# Mutating a nanobody against a Bradyrhizobium TonB family protein

The starting design is a 125-residue nanobody (VHH) with no reliably modelled position on its target, a TonB family protein from Bradyrhizobium. The target sequence may represent a single domain. All structures and outcomes here are computed predictions, and none has been checked in the laboratory.

Target: MSSFQGQMRRAVESALIYPASARATGQHGRARVTFDYLDGRVSGISLSQSSGSSVLDQAALATIRSAHYPPPPPEMSHRTLHLSIFVEFKGGT

Starting nanobody: EVQLVESGGGLVEAGGSLRLSCVASGLTFDEYDMAWFRQVPGQEREFVSHISTDGTVRYYADSVKGRFTISRDNAKNAMYLQMNELKPDDTAVYYCAAYDEDSIYFNLPASMPFWGQGTQVTVSS

Folding the sequences together gives this model.
């Protein structure tokens, strides 16, 4: 469980692209995205909490769509998981 | 101490309606996503519905979509499940649960740190 959660989080973090327009204007925050995961594939991607920025929210959704997800552990194989994760855009550069 | 208390269960004929309530204490309610699960004896708890902190995002299991409506009233620290067009297959103990912000799974029982004690819903044919 915890190893798979860590792998999912790292996959999302590896796909994150901070939008240049948001970085240039100092926009930051985190968006909560919900989605379904089945055997390495995601679907049903939607925003459950806004970051306060529409640009960052769209970037968060795109991040979830583009991430390269690990295979499920055996106990979760062929089971649809309904997931929630924060996609965080940190300022300070 | 966090407490979640369900109410509103009962016996109803098929095609009928019930409204479940869950009242929370011991947590900052508007910071938690909330969920309903149900359980038939001898089976794992089954995800029913989820609602975001401000109520703007709602998700339903396929088996209840179009018949059940989740809602919340953050001023009352309460979450609700309006259950319409009830079927015998909806018979179960219904639990409210609060989502752990640090978990990425919310349709699995193991990802939920806080549970109510449950309320029985029985749908007769």
């Amino acid at each position: 469980m915890s190893s798979f959660q860590g792998q999912m989080r790292r996959a999302v973090e590896s796909a994150l692209i901070y939008p240049a327009s948001a970085r240039a204007t100092g926009q930051h925050g985190r968006a909560r995205v919900t989605f379904d995961y089945l055997d390495g594939r995601v679907s049903g991607i939607s925003l459950s909490q806004s970051s306060g920025s529409s640009v960052l929210d769209q970037a968060a959704l795109a991040t979830i769509r583009s991430a390269h997800y690990p295979p499920p552990p055996p106990e979760m194989s062929h089971r649809t998981l309904h997931l929630s994760i924060f996609v965080e855009f940190k300022g300070g550069t | 101490e966090v407490q979640l208390v369900e109410s509103g269960g009962g016996l109803v004929e098929a095609g009928g309606s019930l409204r479940l309530s869950c009242v929370a204490s011991g947590l900052t309610f508007d910071e938690y996503d909330m969920a309903w699960f149900r359980q038939v004896p001898g089976q794992e708890r089954e995800f029913v519905s989820h609602i975001s902190t401000d109520g703007t995002v709602r998700y339903y299991a396929d088996s209840v979509k179009g018949r059940f409506t989740i809602s919340r009233d953050n001023a009352k620290n309460a979450m609700y499940l309006q259950m319409n067009e009830l079927k015998p297959d909806d018979t179960a103990v219904y639990y409210c649960a609060a989502y752990d912000e640090d978990s990425i799974y919310f349709n699995l029982p193991a990802s939920m740190p806080f549970w109510g004690q449950g309320t029985q819903v029985t749908v007769s044919s």

Numbering runs sequentially along each chain rather than following an antibody scheme. All mutations are in the nanobody. Each mutant is made from, and compared with, the baseline, meaning the best design so far.

## Y59K

Y59K, in CDR2, is expected to make little difference. It trades an aromatic ring for a flexible, positive side chain, but neither version settles on the target, so there are no dependable contacts to compare. The starting design remains the baseline.

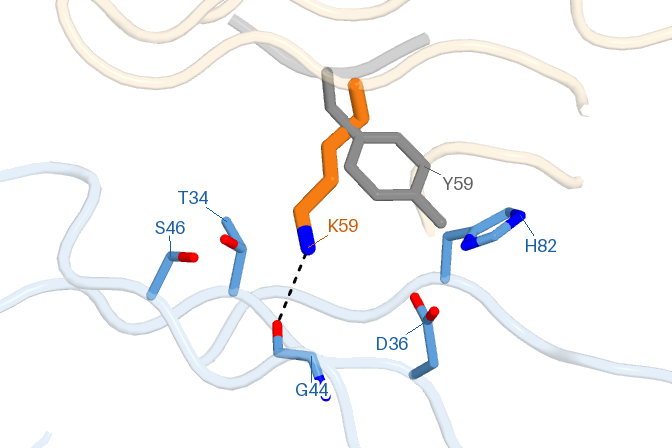
Y59K near target T34, D36 and H82, with the old side chain in gray, the new one in orange and target residues in blue. Only one of the repeated predictions is pictured each time, with dashes for its possible hydrogen bonds; the text follows the consensus of the predictions, so the two can differ.

## D33G

D33G, in CDR1, gives a poorer predicted binder. Glycine removes a negative charge and loosens the backbone, but with the placement uncertain both before and after, contacts cannot show whether either matters. D33 is kept.

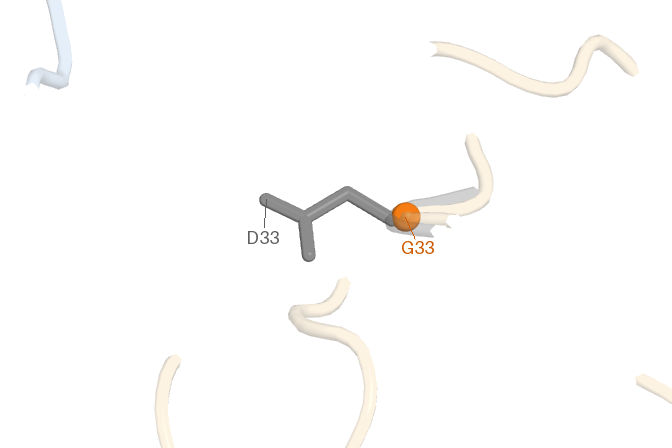
D33G, with the old binder laid onto the new pose and no target residue close enough to draw.

## Y105F

Y105F, in CDR3, is expected to help. The nanobody now takes a defined position, with F105 against target M1, helix residues F4 and Q5, and strand residues L81 and L83. This patch is mostly nonpolar, so it probably welcomes a bare ring more than one carrying a hydroxyl, which is costly to bury without a hydrogen-bond partner. The mutant becomes the baseline.

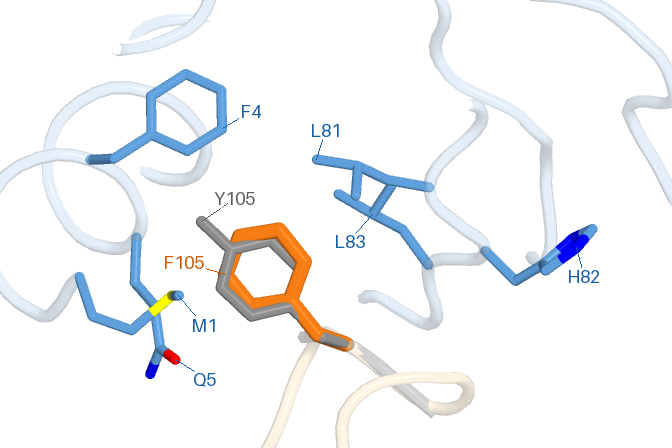
Y105F among target M1, F4, Q5, L81 and L83.

## N107F

The CDR3 mutant N107F is a poorer predicted binder. In the baseline, N107 hydrogen-bonds to the backbone of target T80 and H82 and rests against L81 and H82. Phenylalanine is bulkier and cannot make those bonds, which may be why the mutant has no clear placement. N107 stays.

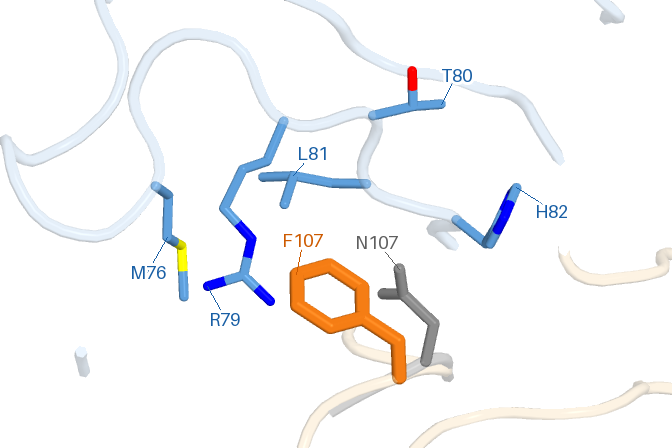
N107F beside target T80, L81 and H82.

## I104M

I104M, also in CDR3, is expected to help. I104 touches target Q5, M8, L83 and I85, between the helix and the strand, and its backbone bonds to that of target S84. M104 keeps all of this except the M8 contact, while the backbone of nanobody D102 loses a hydrogen bond to target R9. These contacts do not explain the gain, although an unbranched, flexible side chain may fit the space more easily. M104 joins F105 in the baseline.

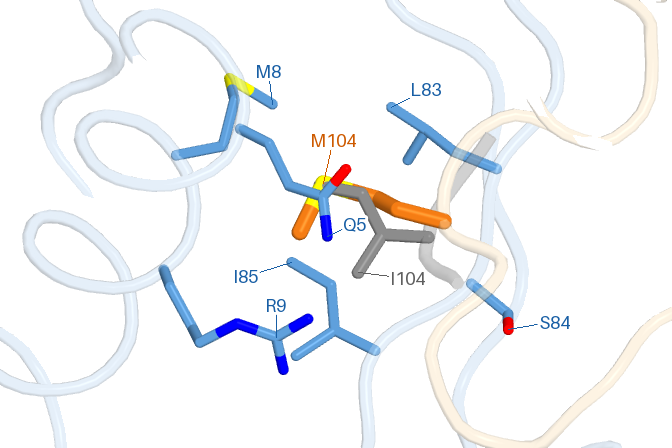
I104M among target Q5, M8, R9, L83 and I85.

## D33E, M104Q and F105Y

Together, D33E, M104Q and F105Y are expected to hurt badly. The mutant no longer docks reliably. D33E lengthens a side chain that forms a salt bridge with target R32, while the other mutations bring polar groups to the largely nonpolar surface around target L83. The restored tyrosine is a suspect, given the earlier Y105F result, but the individual effects cannot be separated. None is kept.

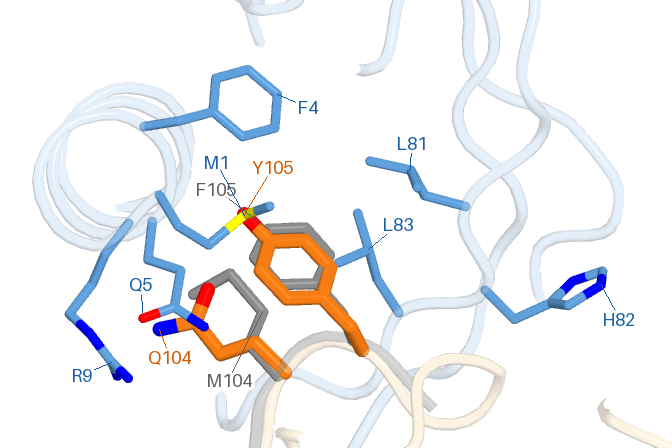
F105Y and M104Q with target M1, F4, Q5, R9, L81 and L83.

## N107T

N107T yields a poorer predicted binder. Threonine is polar, but it is shorter than asparagine and branches close to the backbone. Its hydroxyl probably cannot reproduce the amide's bonds to target T80 and H82, and the modelled position becomes uncertain. The baseline is unchanged.

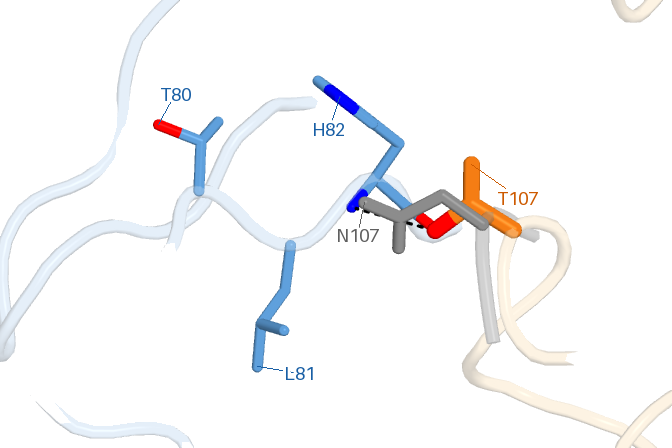
N107T next to target T80, L81 and H82.

## D30S

No real change is expected from D30S, in CDR1. Neither residue makes lasting contact with the target. Elsewhere, nanobody N107 gains a backbone-to-backbone bond with target H82, and nanobody M104 loses contact with target L83. The mutation is not carried forward.

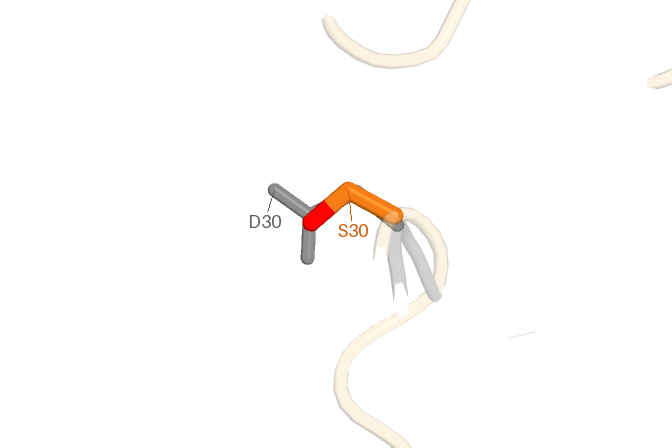
D30S, with no target residue near enough to draw.

## D33T

D33T is expected to hurt. The aspartate's salt bridge with target R32 disappears, and the neutral threonine finds no consistent partner. The backbone of nanobody E101 picks up a hydrogen bond to that arginine, but this apparently does not make up for the lost charge pair. D33 is retained.

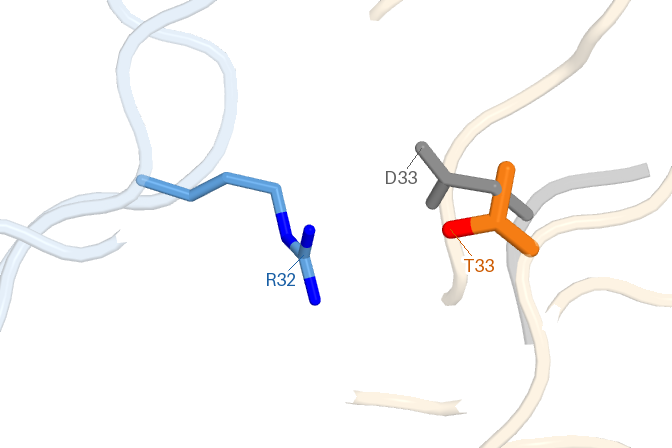
D33T alongside target R32.

## Y59E, F105Y and N107L

The mutant combining Y59E, F105Y and N107L is a far poorer predicted binder. Y59 has no stable target contact in this baseline, but F105Y returns a hydroxyl to the nonpolar patch, and N107L removes the amide that bonds to target T80 and H82. Either could contribute to the loss of a defined position, and an effect of the new charge at 59 cannot be excluded. The set is dropped.

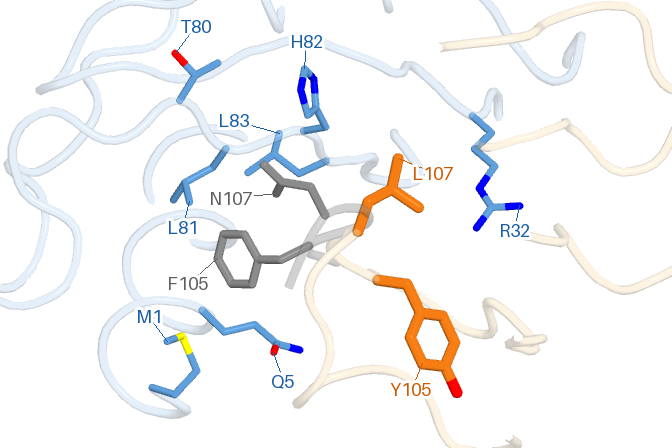
F105Y and N107L, laid onto the earlier design's pose, with target M1, Q5, T80, L81, H82 and L83.

## D33N, Y59F and E101V

D33N, Y59F and E101V are expected to hurt as a group. Nanobody D33 pairs with target R32, while E101, in CDR3, pairs with target R30 and touches F86. The mutant removes both negative charges, along with the Y59 hydroxyl, and cannot be placed reliably. Weaker attraction to the arginines is plausible, though no mutation is isolated. The baseline stands.

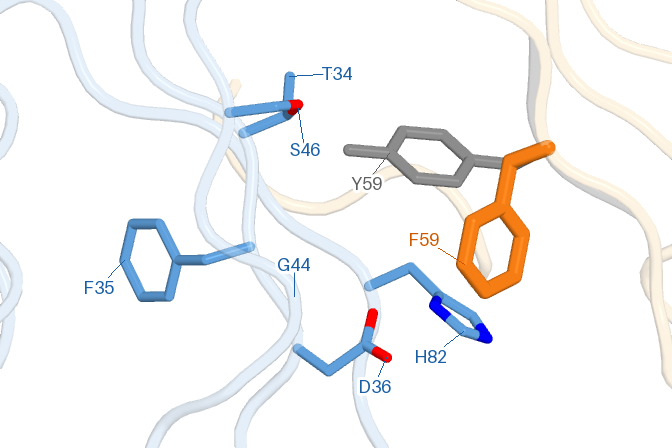
Y59F, laid onto the earlier design's pose, near target T34, D36 and H82.

## F105L

F105L makes a much poorer predicted binder. Leucine is nonpolar but lacks the broad, flat ring that spans target M1, F4, Q5, L81 and L83, and the complex loses its defined arrangement. Taken with the tyrosine result, this suggests that the site needs both aromatic shape and a nonpolar tip. F105 is kept.

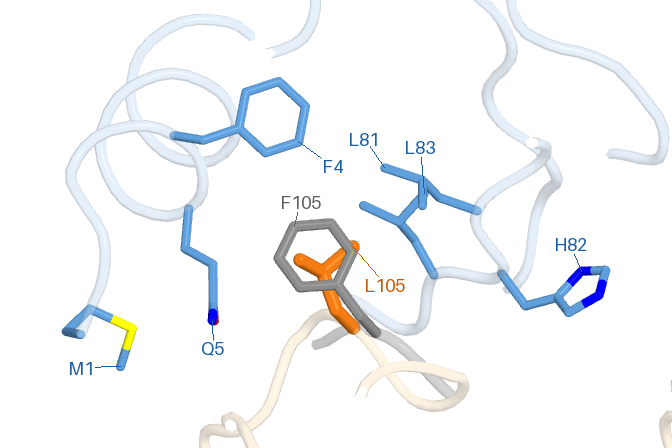
F105L among target M1, F4, Q5, L81 and L83.

## L108H

L108H, in CDR3, is expected to hurt. L108 lies against target L81, whereas histidine touches target M1 and M76 instead. A polar ring may suit these nonpolar neighbors less well than leucine does, so its new contacts need not repay the lost one. Leucine stays.

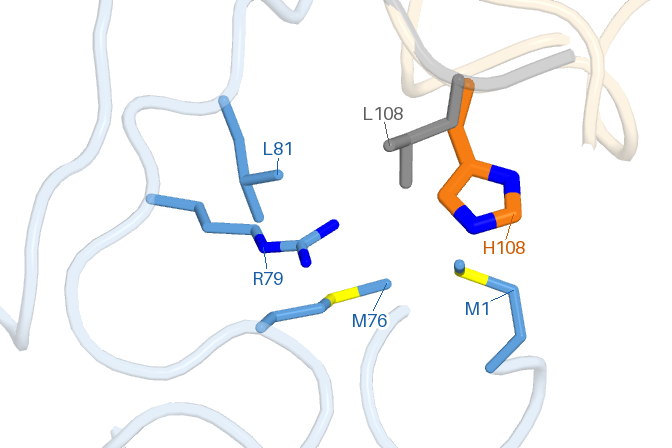
L108H with target M1, M76, R79 and L81.

## N107D

With N107D, the nanobody is a poorer predicted binder. Aspartate nearly matches asparagine in shape, but it is charged and cannot donate a hydrogen bond. The mutant has no settled position, suggesting that the backbone of target T80 and H82 needs the amide's donor group. The mutation is discarded.

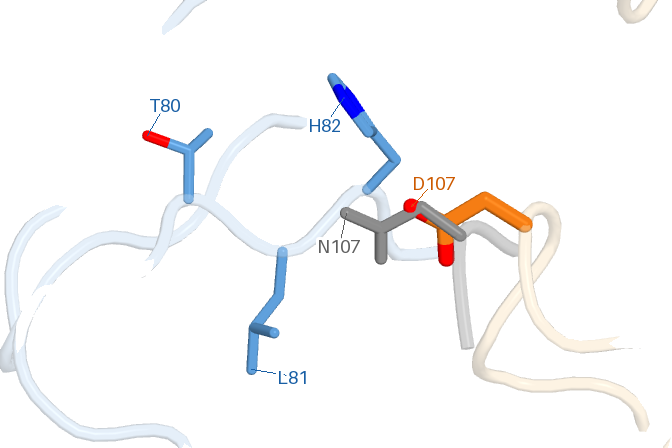
N107D beside target T80, L81 and H82.

## D100Y

The CDR3 mutation D100Y is expected to hurt. D100 only grazes target R32, so direct contacts do little to explain why the placement becomes unreliable. A large ring might disturb the loop, or the negative charge might be useful near the arginine. D100 remains.

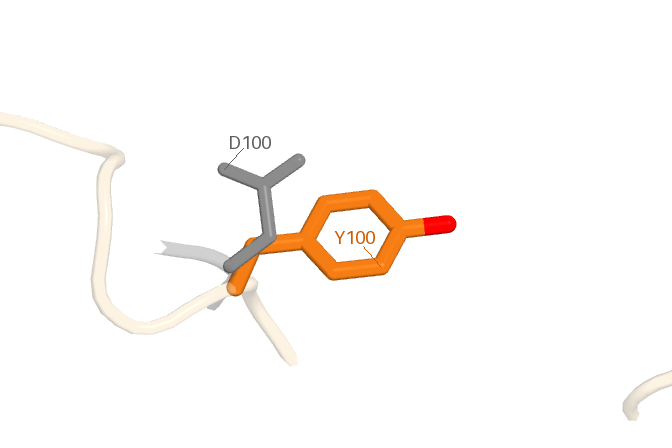
D100Y, with no target residue within drawing range.

## V57M, Y59D and L108A

Combining V57M, Y59D and L108A gives a far poorer predicted binder. V57, in CDR2, rests on target S48, and L108 on target L81. The mutant lengthens the first side chain, cuts the second to a methyl group and adds a charge at 59. It finds no consistent position, and the cause cannot be assigned to one mutation. None is adopted.

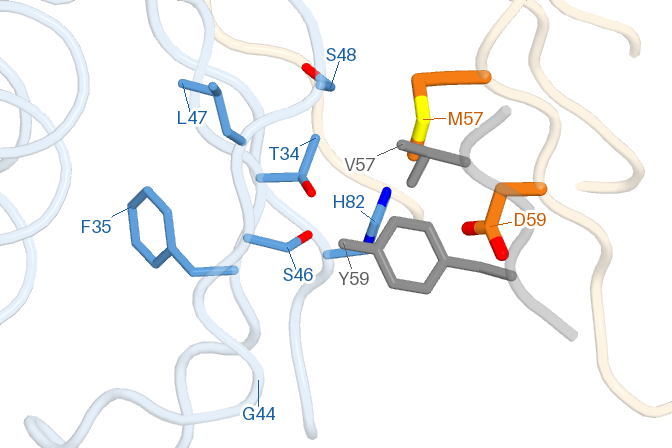
V57M and Y59D near target T34, S46, S48 and H82.

## E31D, Y99M and E101P

E31D, Y99M and E101P are together expected to help greatly. Position 31 in CDR1 and position 99 in CDR3 make no sustained target contact before or after. P101 keeps the contact with target F86 but gives up the salt bridge to target R30.

Neighboring nanobody D102 takes over that salt bridge, also touches F86, and regains its backbone bond to target R9, while nanobody F106 loses contact with target S84. Proline restricts the backbone and may hold CDR3 in a shape that presents D102 well, but no mutant separates its effect from the other two. All three enter the baseline.

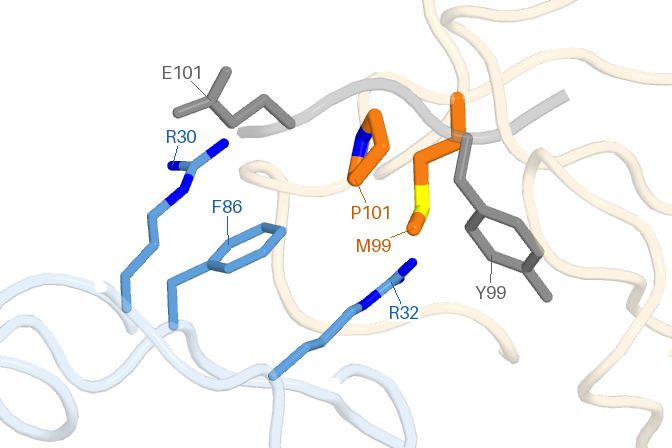
E101P and Y99M with target R30, R32 and F86.

## N107E

N107E is expected to hurt severely. Glutamate still touches target H82 but loses the bonds to the T80 and H82 backbone and the contact with L81. Like aspartate, it has no donor group to offer.

The disturbance spreads: nanobody D102 lets go of target R30 and F86, and the backbone of nanobody S103 loses its bond to target Q5. New contacts from nanobody S52 and T53 to target S48, and from F105 to target M76, apparently do not compensate. N107 is kept.

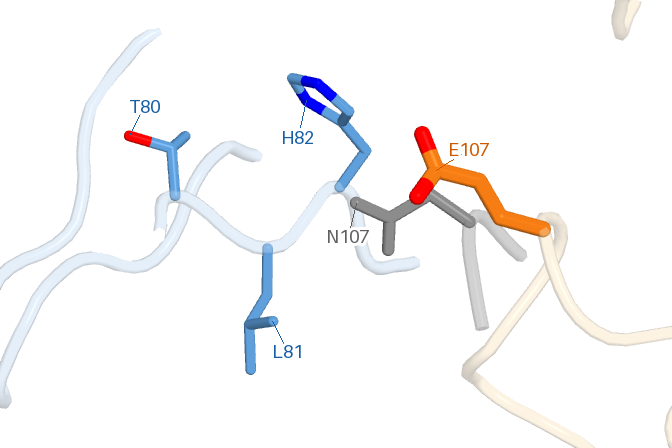
N107E next to target T80, L81 and H82.

## F106V

F106V, in CDR3, is a much poorer predicted binder. F106 covers target T34, H82 and L83. Valine preserves the backbone-to-backbone bond with H82, but its short side chain reaches only that residue. Nanobody P101 and D102 also lose contact with target F86, and the D102 salt bridge to target R30 breaks. The ring therefore seems to help seat the whole loop, and it is retained.

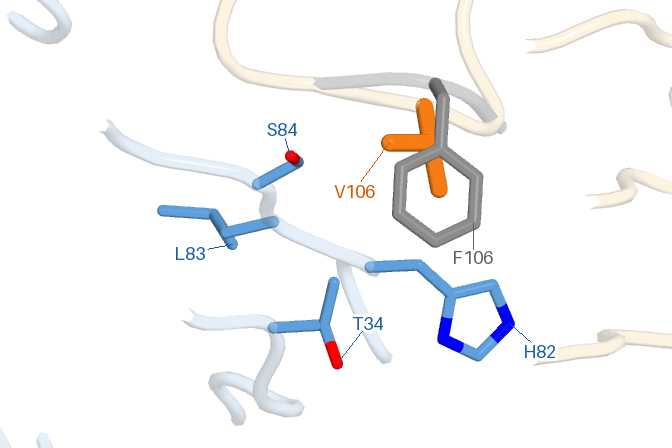
F106V with target T34, H82, L83 and S84.

## The final design

The best design carries E31D, Y99M, E101P, I104M and Y105F. It is a far better predicted binder than the start, although confidence in its modelled interface is only moderate.

Final nanobody: EVQLVESGGGLVEAGGSLRLSCVASGLTFDDYDMAWFRQVPGQEREFVSHISTDGTVRYYADSVKGRFTISRDNAKNAMYLQMNELKPDDTAVYYCAAMDPDSMFFNLPASMPFWGQGTQVTVSS

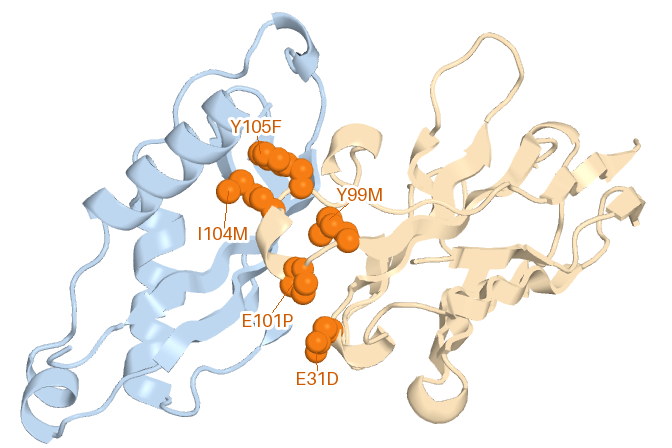
The whole final complex, with the target in pale blue, the nanobody in pale orange and side chains that differ from the start as orange spheres.

## What this target wants from a binder

The predictions favor a CDR3 that runs along the target's L81–F86 strand, with the backbones of nanobody M104 and F106 bonding to those of target S84 and H82. Between that strand and the first helix, they favor largely nonpolar side chains: phenylalanine at 105, and flexible methionine at 104, which in the final model touches target Q5, M8, R9, L83 and I85. A large ring at 106 covers target T34, H82 and L83, and leucine at 108 meets target M1, M76 and L81.

The polar preferences are equally specific. Asparagine at 107 appears to have the right reach and donor group for the backbone of target T80 and H82, and every replacement tried fares worse. Aspartates at 33 and 102 pair with target R32 and R30, respectively, with P101 alongside on target F86. At the margins, framework F47 and CDR2 Y59 touch target H82, and V57 touches target S48, though their individual value is not established.

The predictions argue against a hydroxyl at 105, smaller aliphatic side chains at 105 or 106, histidine at 108, tyrosine at 100, and giving up the amide at 107 or the charge at 33.